The target is the bacterial large ribosomal subunit protein uL6.

Target sequence: MSKIGKQPVQISEGVIIEISPTLVKVQGPKGVINRPIARGVTVEIKDKQILVSVRGNSKPAMSLHGTTRALLNNDVIGVTKGWSKSLELVGTGFRPELAGKILSLTVGYSHPVKIEAPDGITFKVEKMIVTVEGIDKELVGQISANIRGVRPPEPYKGKGIKYTDEVIRRKPGKAAAKTAGPAA

Starting binder sequence: PTEEQREPLRHLIRRFRIQLRRFQRLARRAFEEGGGRVSPRDARRLKYKAPFLGVLREAIVEEARDQ

Modelled complex:
Amino acid sequence: MSKIGKQPVQISEGVIIEISPTLVKVQGPKGVINRPIARGVTVEIKDKQILVSVRGNSKPAMSLHGTTRALLNNDVIGVTKGWSKSLELVGTGFRPELAGKILSLTVGYSHPVKIEAPDGITFKVEKMIVTVEGIDKELVGQISANIRGVRPPEPYKGKGIKYTDEVIRRKPGKAAAKTAGPAA
Amino acid sequence: PTEEQREPLRHLIRRFRIQLRRFQRLARRAFEEGGGRVSPRDARRLKYKAPFLGVLREAIVEEARDQ
Repeated sequence: MSKIGKQPVQISEGVIIEISPTLVKVQGPKGVINRPIARGVTVEIKDKQILVSVRGNSKPAMSLHGTTRALLNNDVIGVTKGWSKSLELVGTGFRPELAGKILSLTVGYSHPVKIEAPDGITFKVEKMIVTVEGIDKELVGQISANIRGVRPPEPYKGKGIKYTDEVIRRKPGKAAAKTAGPAA
Repeated sequence: PTEEQREPLRHLIRRFRIQLRRFQRLARRAFEEGGGRVSPRDARRLKYKAPFLGVLREAIVEEARDQ
């Protein structure tokens, strides 16, 4: 009861929530997420809202309450609207290609780097932009981070794979840095 | 051969080493902080990091074959 006053998670139309002692099933138009619930956390449904409560008011309990609420909120959004993250390939000769579930990244290595979309992930490619879509926010984030990690942006030349909303800070002394070189 | 012609392999090895250290750190923390028991969330993080190490390993092998 101590944390009922926190902002509840709104249950969107088309979302069905099934609560059991250690699991919350979040079901919607785009799919199903089974969310494990930690001990000491109680989840209830009232008036089309998900209410999360924890026992006690210790710092670990407050963290657990916030984390659980955030995960459930993300799950509700994921099964209705979905999650997406977009990346841009920056550099001469850099390009993405998509064949079925396999994303091929030409980013300055001698061969394309290939990443297969796991279950629950869809890749989309348009020109230099790769979009990662899925119902699970954490998975979308992880797969997007993997793509970026193939060749993160360079601090001197700016070449690499960046998130579309990422600001790339270049180091001082740009005039002394190498500004040209052959693409691999 | 120029330094730029040899940079792709060095860069891939650096990417792999960084991701390997992150994987090892996650695995150690998941096991130790869970009291010998890996949480479902940490198990899932490990599940999706391991294949990416494989992707980078394969890229290294292909690049080294060209050297």

All structures and binding effects described here come from computer prediction, and none from experiment.

What does E4Y/L12K do to the starting binder? In its first helix, E4 has no lasting contact with the target, while L12 rests against the target's Y109. The mutant is predicted to diminish binding sharply, and the starting design remains the current lead. No reliable bound arrangement emerges. A charged lysine may be a poor substitute for leucine beside an aromatic ring, though the new tyrosine could share the blame.

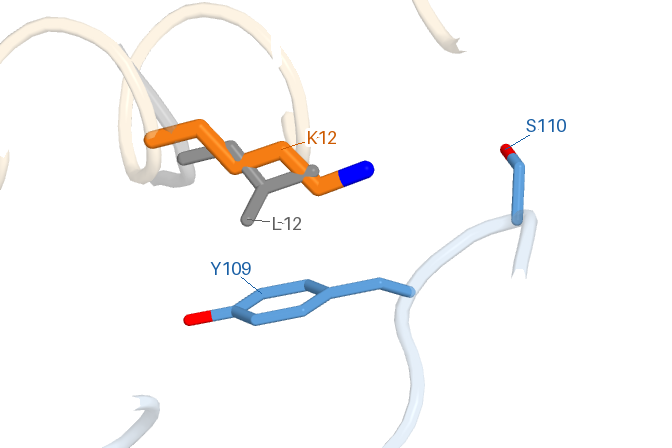
L12K near target Y109 and S110, with the old side chain in gray, the new one in orange and target residues in blue. The close-ups each come from a single predicted structure, whose polar contacts are dashed; some don't hold up in repeat predictions, and the text doesn't count them.

How does R41K/E62R/E63H fare in the binder's second helix? R41 forms a salt bridge with target E138, E62 lies against target H111, and E63 hydrogen-bonds to target S110, including its backbone. The modelled interface deteriorates, so the current lead stays. R62 still meets H111, but K41 only grazes E138, and H63 bonds to S110 without holding its backbone. Binder R45 also loses its bridge to E138. Weaker polar attachment at both sites is a plausible cause.

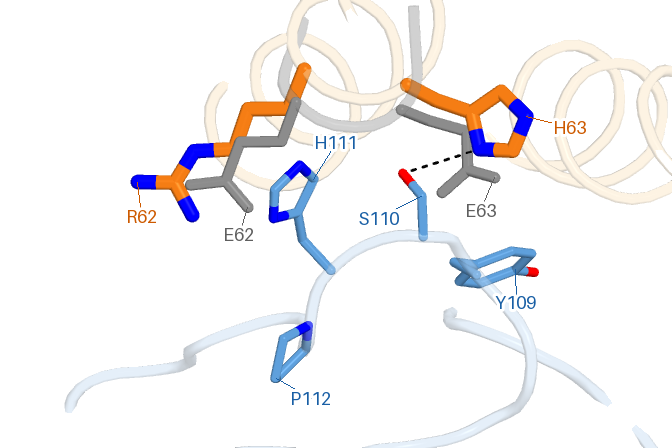
E63H and E62R beside target Y109, S110, H111 and P112.

What about P8N/E62L/E63Q? Binder P8 sits against target Y109, while E62 and E63 meet target H111 and S110 as before. This combination is predicted to boost binding and becomes the current lead. N8 keeps the Y109 contact and hydrogen-bonds to the backbone of target G108, which proline cannot do. L62 lies against H111, and Q63 preserves the bonds to S110. Binder D66 now also bonds to S110, and binder R41 reaches target L71. The target's 108–111 loop seems better matched, but no single replacement can be credited.

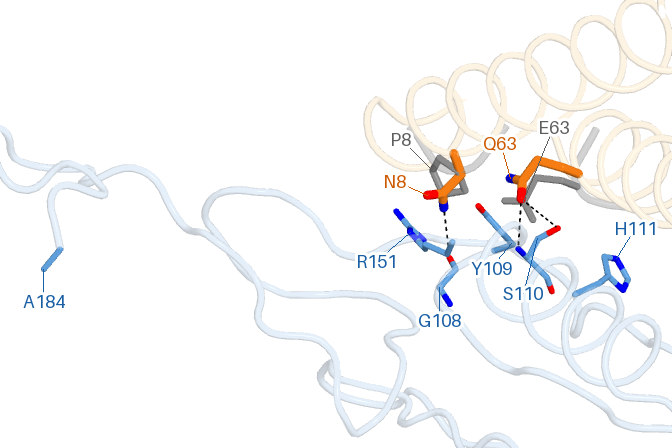
E63Q and P8N with target G108, Y109, S110, H111, R151 and A184.

Where does L62F/Q63N take this design? Binder L62 leans on target H111, and Q63 hydrogen-bonds to target S110 and its backbone. The modelled interface deteriorates greatly, and the current lead is kept. Yet F62 still touches H111 and N63 makes the same kinds of bonds, so the contacts do not explain the drop. A bulkier ring beside a shorter amide might strain the fit.

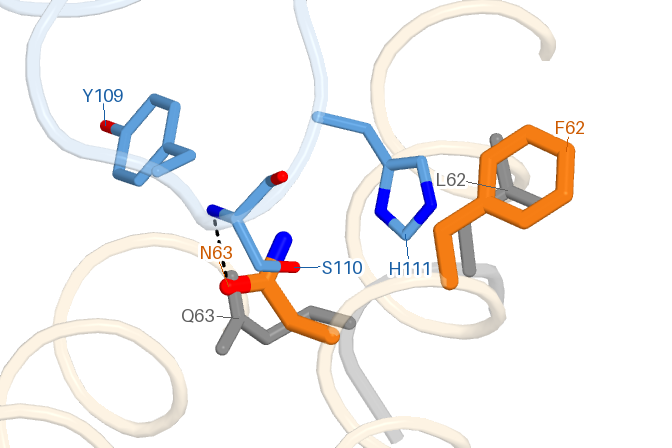
Q63N and L62F next to target Y109, S110 and H111.

What follows from N8L/R37M/Q63L/D66Q? Binder N8 engages target G108 and Y109, Q63 bonds to target S110, and D66 bonds to both S110 and H111. R37, in the binder's loop, has no regular partner. A steep fall in binding is predicted, leaving the current lead in place. The mutant cannot be placed on the target with confidence. Leucine side chains form no hydrogen bonds, so the pair at 8 and 63 probably removes too much of the hold on the target loop.

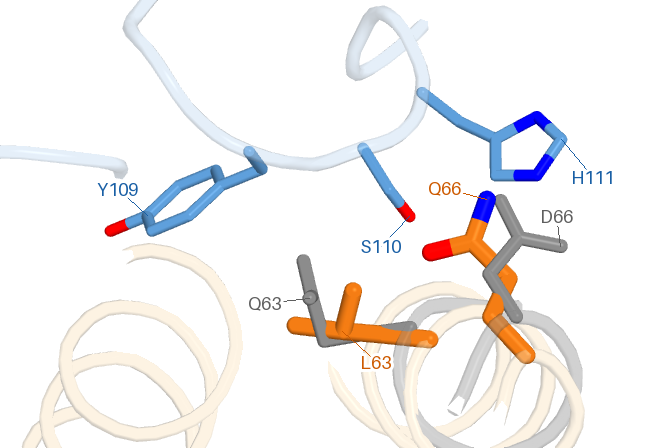
D66Q and Q63L near target Y109, S110 and H111, with the mutant laid onto the earlier design's pose.

How does the interface respond to N8D/R37K/R44A/L62I? Binder N8 meets target G108 and Y109, R37 has no stable contact, R44 forms salt bridges with target D136 and E138, and L62 touches target H111. These replacements are predicted to diminish binding and are not carried forward. D8 stays against Y109 and trades the G108 bond for a salt bridge with target R151. K37 remains unengaged and I62 keeps H111, but A44 reaches nothing. Losing the arginine opposite that acidic patch may outweigh the new bridge.

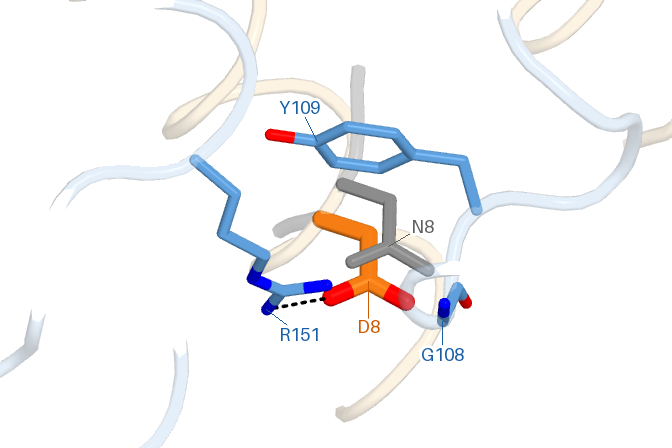
N8D with target G108, Y109 and R151.

What is the effect of H11I/K49R? In the current lead, binder H11 lies against target R151, and K49 just brushes target Q142. The modelled interface improves, making this mutant the current lead. I11 settles against target Y109 and R49 makes fuller contact with Q142, although binder D66 loses its hydrogen bond to target S110. A nonpolar side chain beside the tyrosine ring and the longer reach of arginine could each contribute.

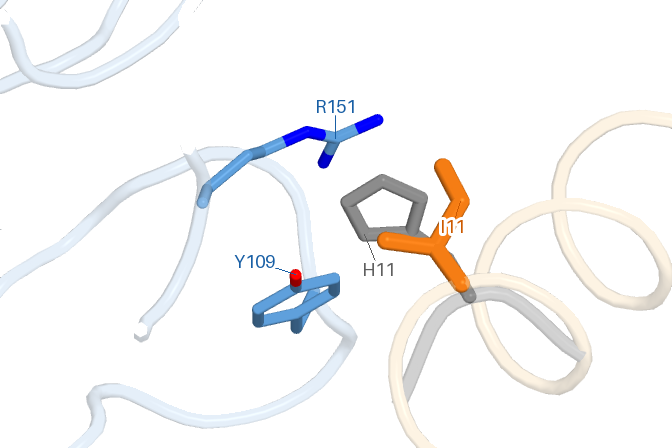
H11I shown with target Y109 and R151.

Does E4Q/I11K change the picture? Binder E4 skims target G108, and I11 rests on target Y109. Predicted binding diminishes, so the current lead stands. Q4 has no lasting contact. K11 leaves Y109 and forms a salt bridge with target E154, but also brings positive charge close to target R151. A hydrogen bond that binder N8 makes to R151 in the current lead disappears too. Repulsion and lost packing probably cost more than the bridge returns.

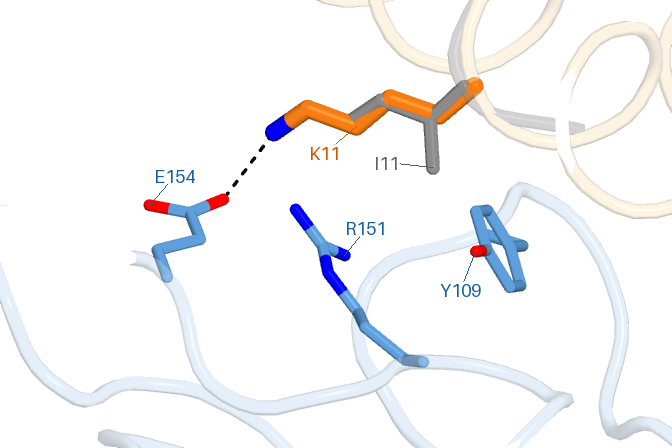
I11K among target Y109, R151 and E154.

What comes of R15Q/F31Y/P51E/V55I? Binder R15 bonds to the backbone of target G149 and touches target P152. F31 and P51 have no consistent target contact, and V55 lightly brushes the target strand at V113, K114 and I115. The set is predicted to boost binding and takes over as the current lead. Q15 keeps P152 without the G149 bond, I55 nestles against I115, and Y31 and E51 stay clear of the target. Binder R44 gains a bridge to target E138, and D66 regains its bond to target S110 while packing less against H111. The larger isoleucine may fill space better, and removing a mid-helix proline may steady the binder, but neither is tested alone.

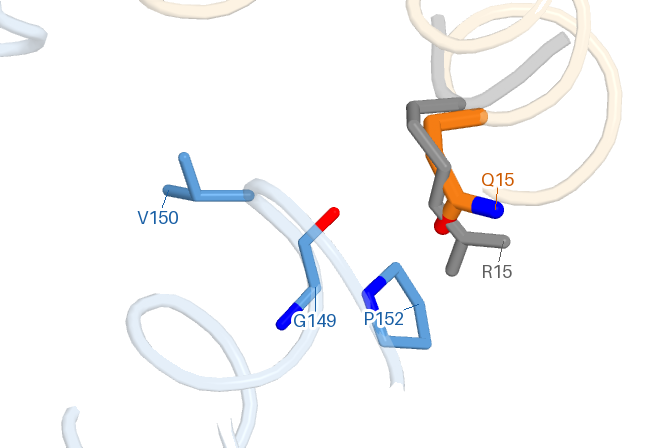
R15Q beside target G149, V150 and P152.

What happens with N8W/Q15W/R44Y/L62Q? Binder N8 engages target G108, Y109 and R151, and Q15 touches target P152. R44 bridges to target D136 and E138, while L62 meets target H111. The modelled interface deteriorates severely, and the current lead is retained. W15 and Q62 keep their partners, but W8 merely lies against R151 and Y44 against target L139. Aromatic bulk apparently fails to make up for the hydrogen bonds and salt bridges it displaces.

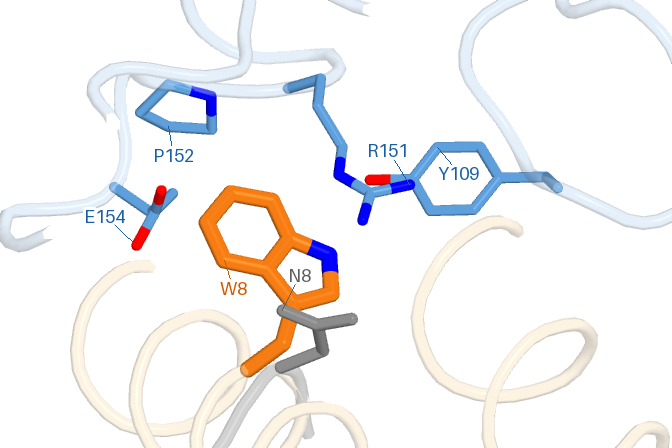
N8W near target Y109, R151, P152 and E154, with the old binder laid onto the new pose.

How much does N8G/D66N matter? Binder N8 bonds to target G108 and R151 and touches Y109, while D66 bonds to target S110 and H111. Predicted binding is essentially unchanged, and the current lead stays. N66 reproduces the aspartate's bonds, suggesting that a charge is unnecessary there. G8 only grazes Y109, binder Q63 picks up contact with that ring, and binder E7 comes near the similarly charged target E154. The hydrogen bonds from position 8 thus appear dispensable in this setting.

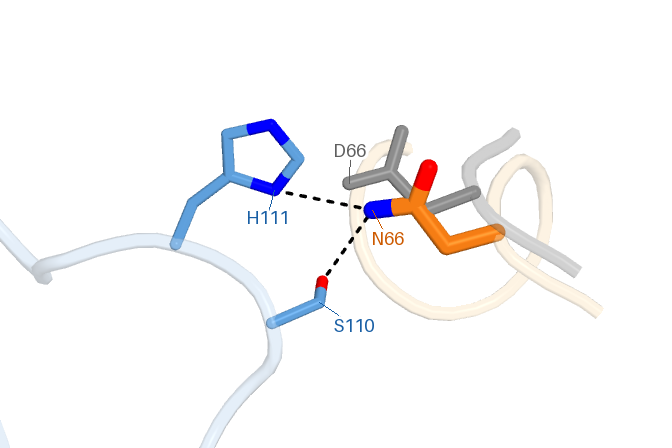
D66N with target S110 and H111.

And what of E4R/R37E, which reverses charges on the binder? E4 makes a glancing contact with target G108, and R37 now sits near the positive target R39. The modelled interface holds about level, so the current lead is not replaced. Neither R4 nor E37 finds a regular partner, and binder D66 loses its bond to target S110. The like-charge pairing is gone without a salt bridge taking its place, which suggests these positions are peripheral.

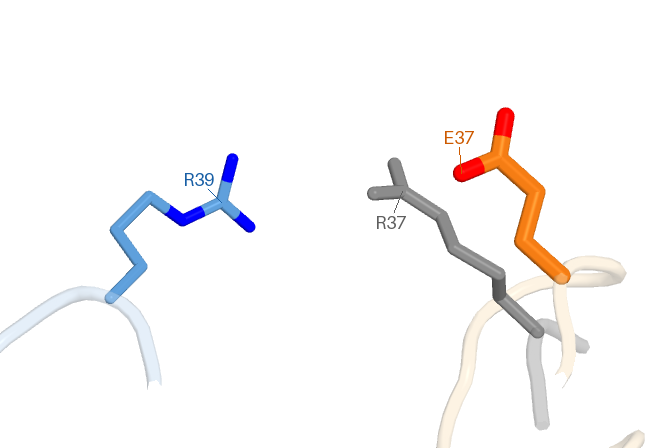
R37E and target R39.

What does R45H/F52Y/Q63M/D66N bring? Binder R45 no longer has a stable contact, F52 lies against target N146, G149 and V150, Q63 bonds to target S110, and D66 bonds to S110 and H111. The mutant is predicted to diminish binding drastically and is set aside. It yields no trustworthy bound structure. Since D66N is tolerated alongside N8G, likelier causes are methionine's inability to replace the glutamine's bonds, or an added hydroxyl crowding the phenylalanine's site.

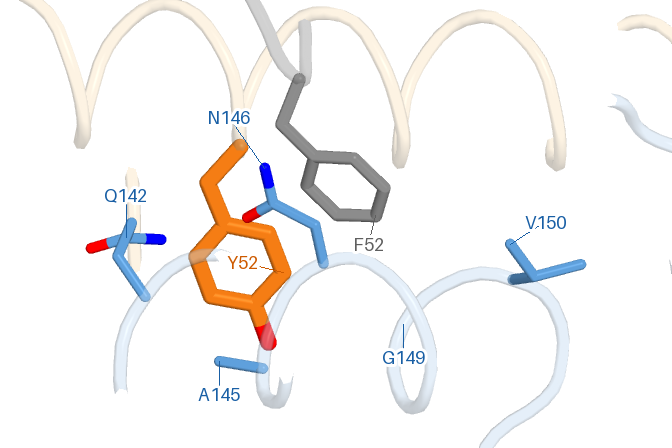
F52Y near target Q142, A145, N146, G149 and V150.

How does L56V/A59V/L62M compare with the current lead? Binder L56 and A59 lightly touch target G149 and V113 respectively, and L62 lies against target H111. The modelled interface deteriorates, and the replacements are dropped. V56 loses contact, V59 presses against target Y109 and V113, and M62 keeps H111. The contacts give no clear explanation, though valine favors helices less than leucine or alanine does and might unsettle this stretch.

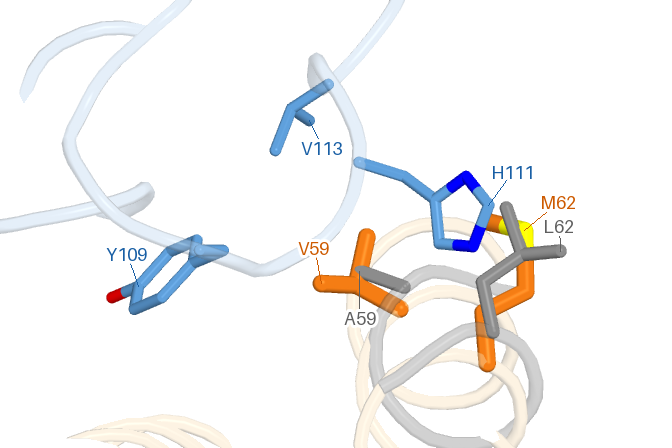
L62M and A59V with target Y109, H111 and V113.

What results from N8D/I11H/V38I/Q63S? Binder N8 engages target G108, Y109 and R151, and I11 now only skims Y109 and R151. V38, in the binder's loop, has no lasting contact, and Q63 bonds to target S110. The change is predicted to diminish binding, so the current lead remains. D8 retains only Y109, H11 bonds to target E154, and I38 stays unengaged. S63 merely brushes S110 and H111, while binder D66 shifts its packing from S110 to H111. Serine is probably too short to do the glutamine's job, though the other replacements may contribute.

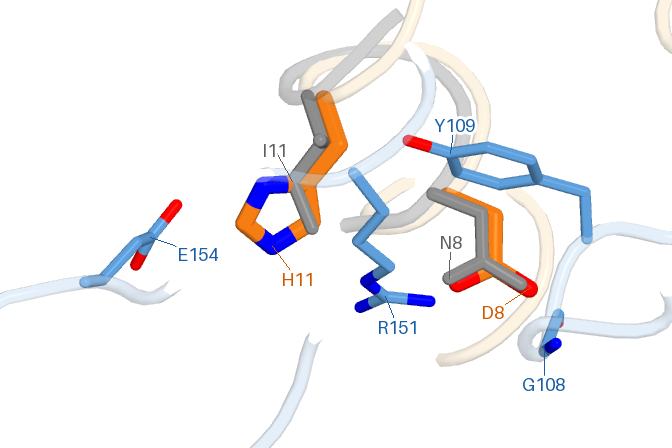
N8D and I11H with target G108, Y109, R151 and E154.

The best design overall carries P8N/H11I/R15Q/F31Y/K49R/P51E/V55I/E62L/E63Q. Its interface is modelled with confidence, and it is predicted to bind far better than the starting design.

Final binder sequence: PTEEQRENLRILIRQFRIQLRRFQRLARRAYEEGGGRVSPRDARRLKYRAEFLGILREAIVLQARDQ

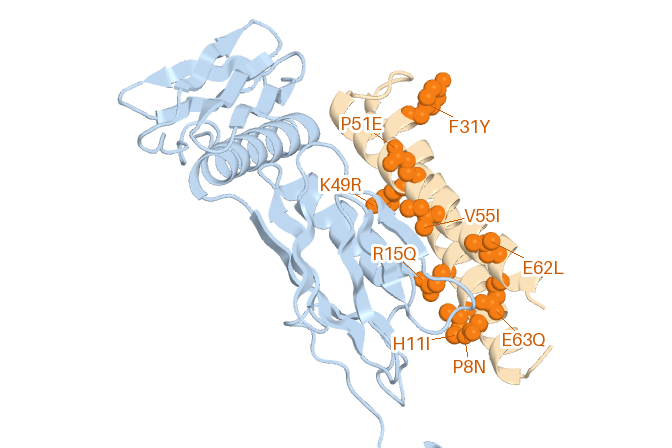
The final complex, with the target in pale blue, the binder in pale orange and side chains that differ from the start as orange spheres.

The predictions favor a binder that holds the target's 108–111 loop with both hydrogen bonds and nonpolar packing. On the binder, that means glutamine at 63 for S110, aspartate or asparagine at 66 for S110 and H111, leucine at 62 against H111, and leucine at 12 and isoleucine at 11 near Y109. Asparagine suits position 8, although glycine is tolerated alongside D66N. Arginines at 41 and 44 complement the acidic target patch of D136 and E138. Binder Y48 covers target P118 and L139, F52 covers N146 to V150, I55 meets I115, and Q15 meets P152.

The predictions disfavor designs that put shorter or nonpolar side chains at binder position 63, remove the arginine at 44, place lysine at 11 or 12, or add large aromatics at 8, 15 or 62. Because these replacements all come in combinations, each warning is an inference. A new contact alone is no assurance of progress, since several mutants gain one while the modelled interface deteriorates.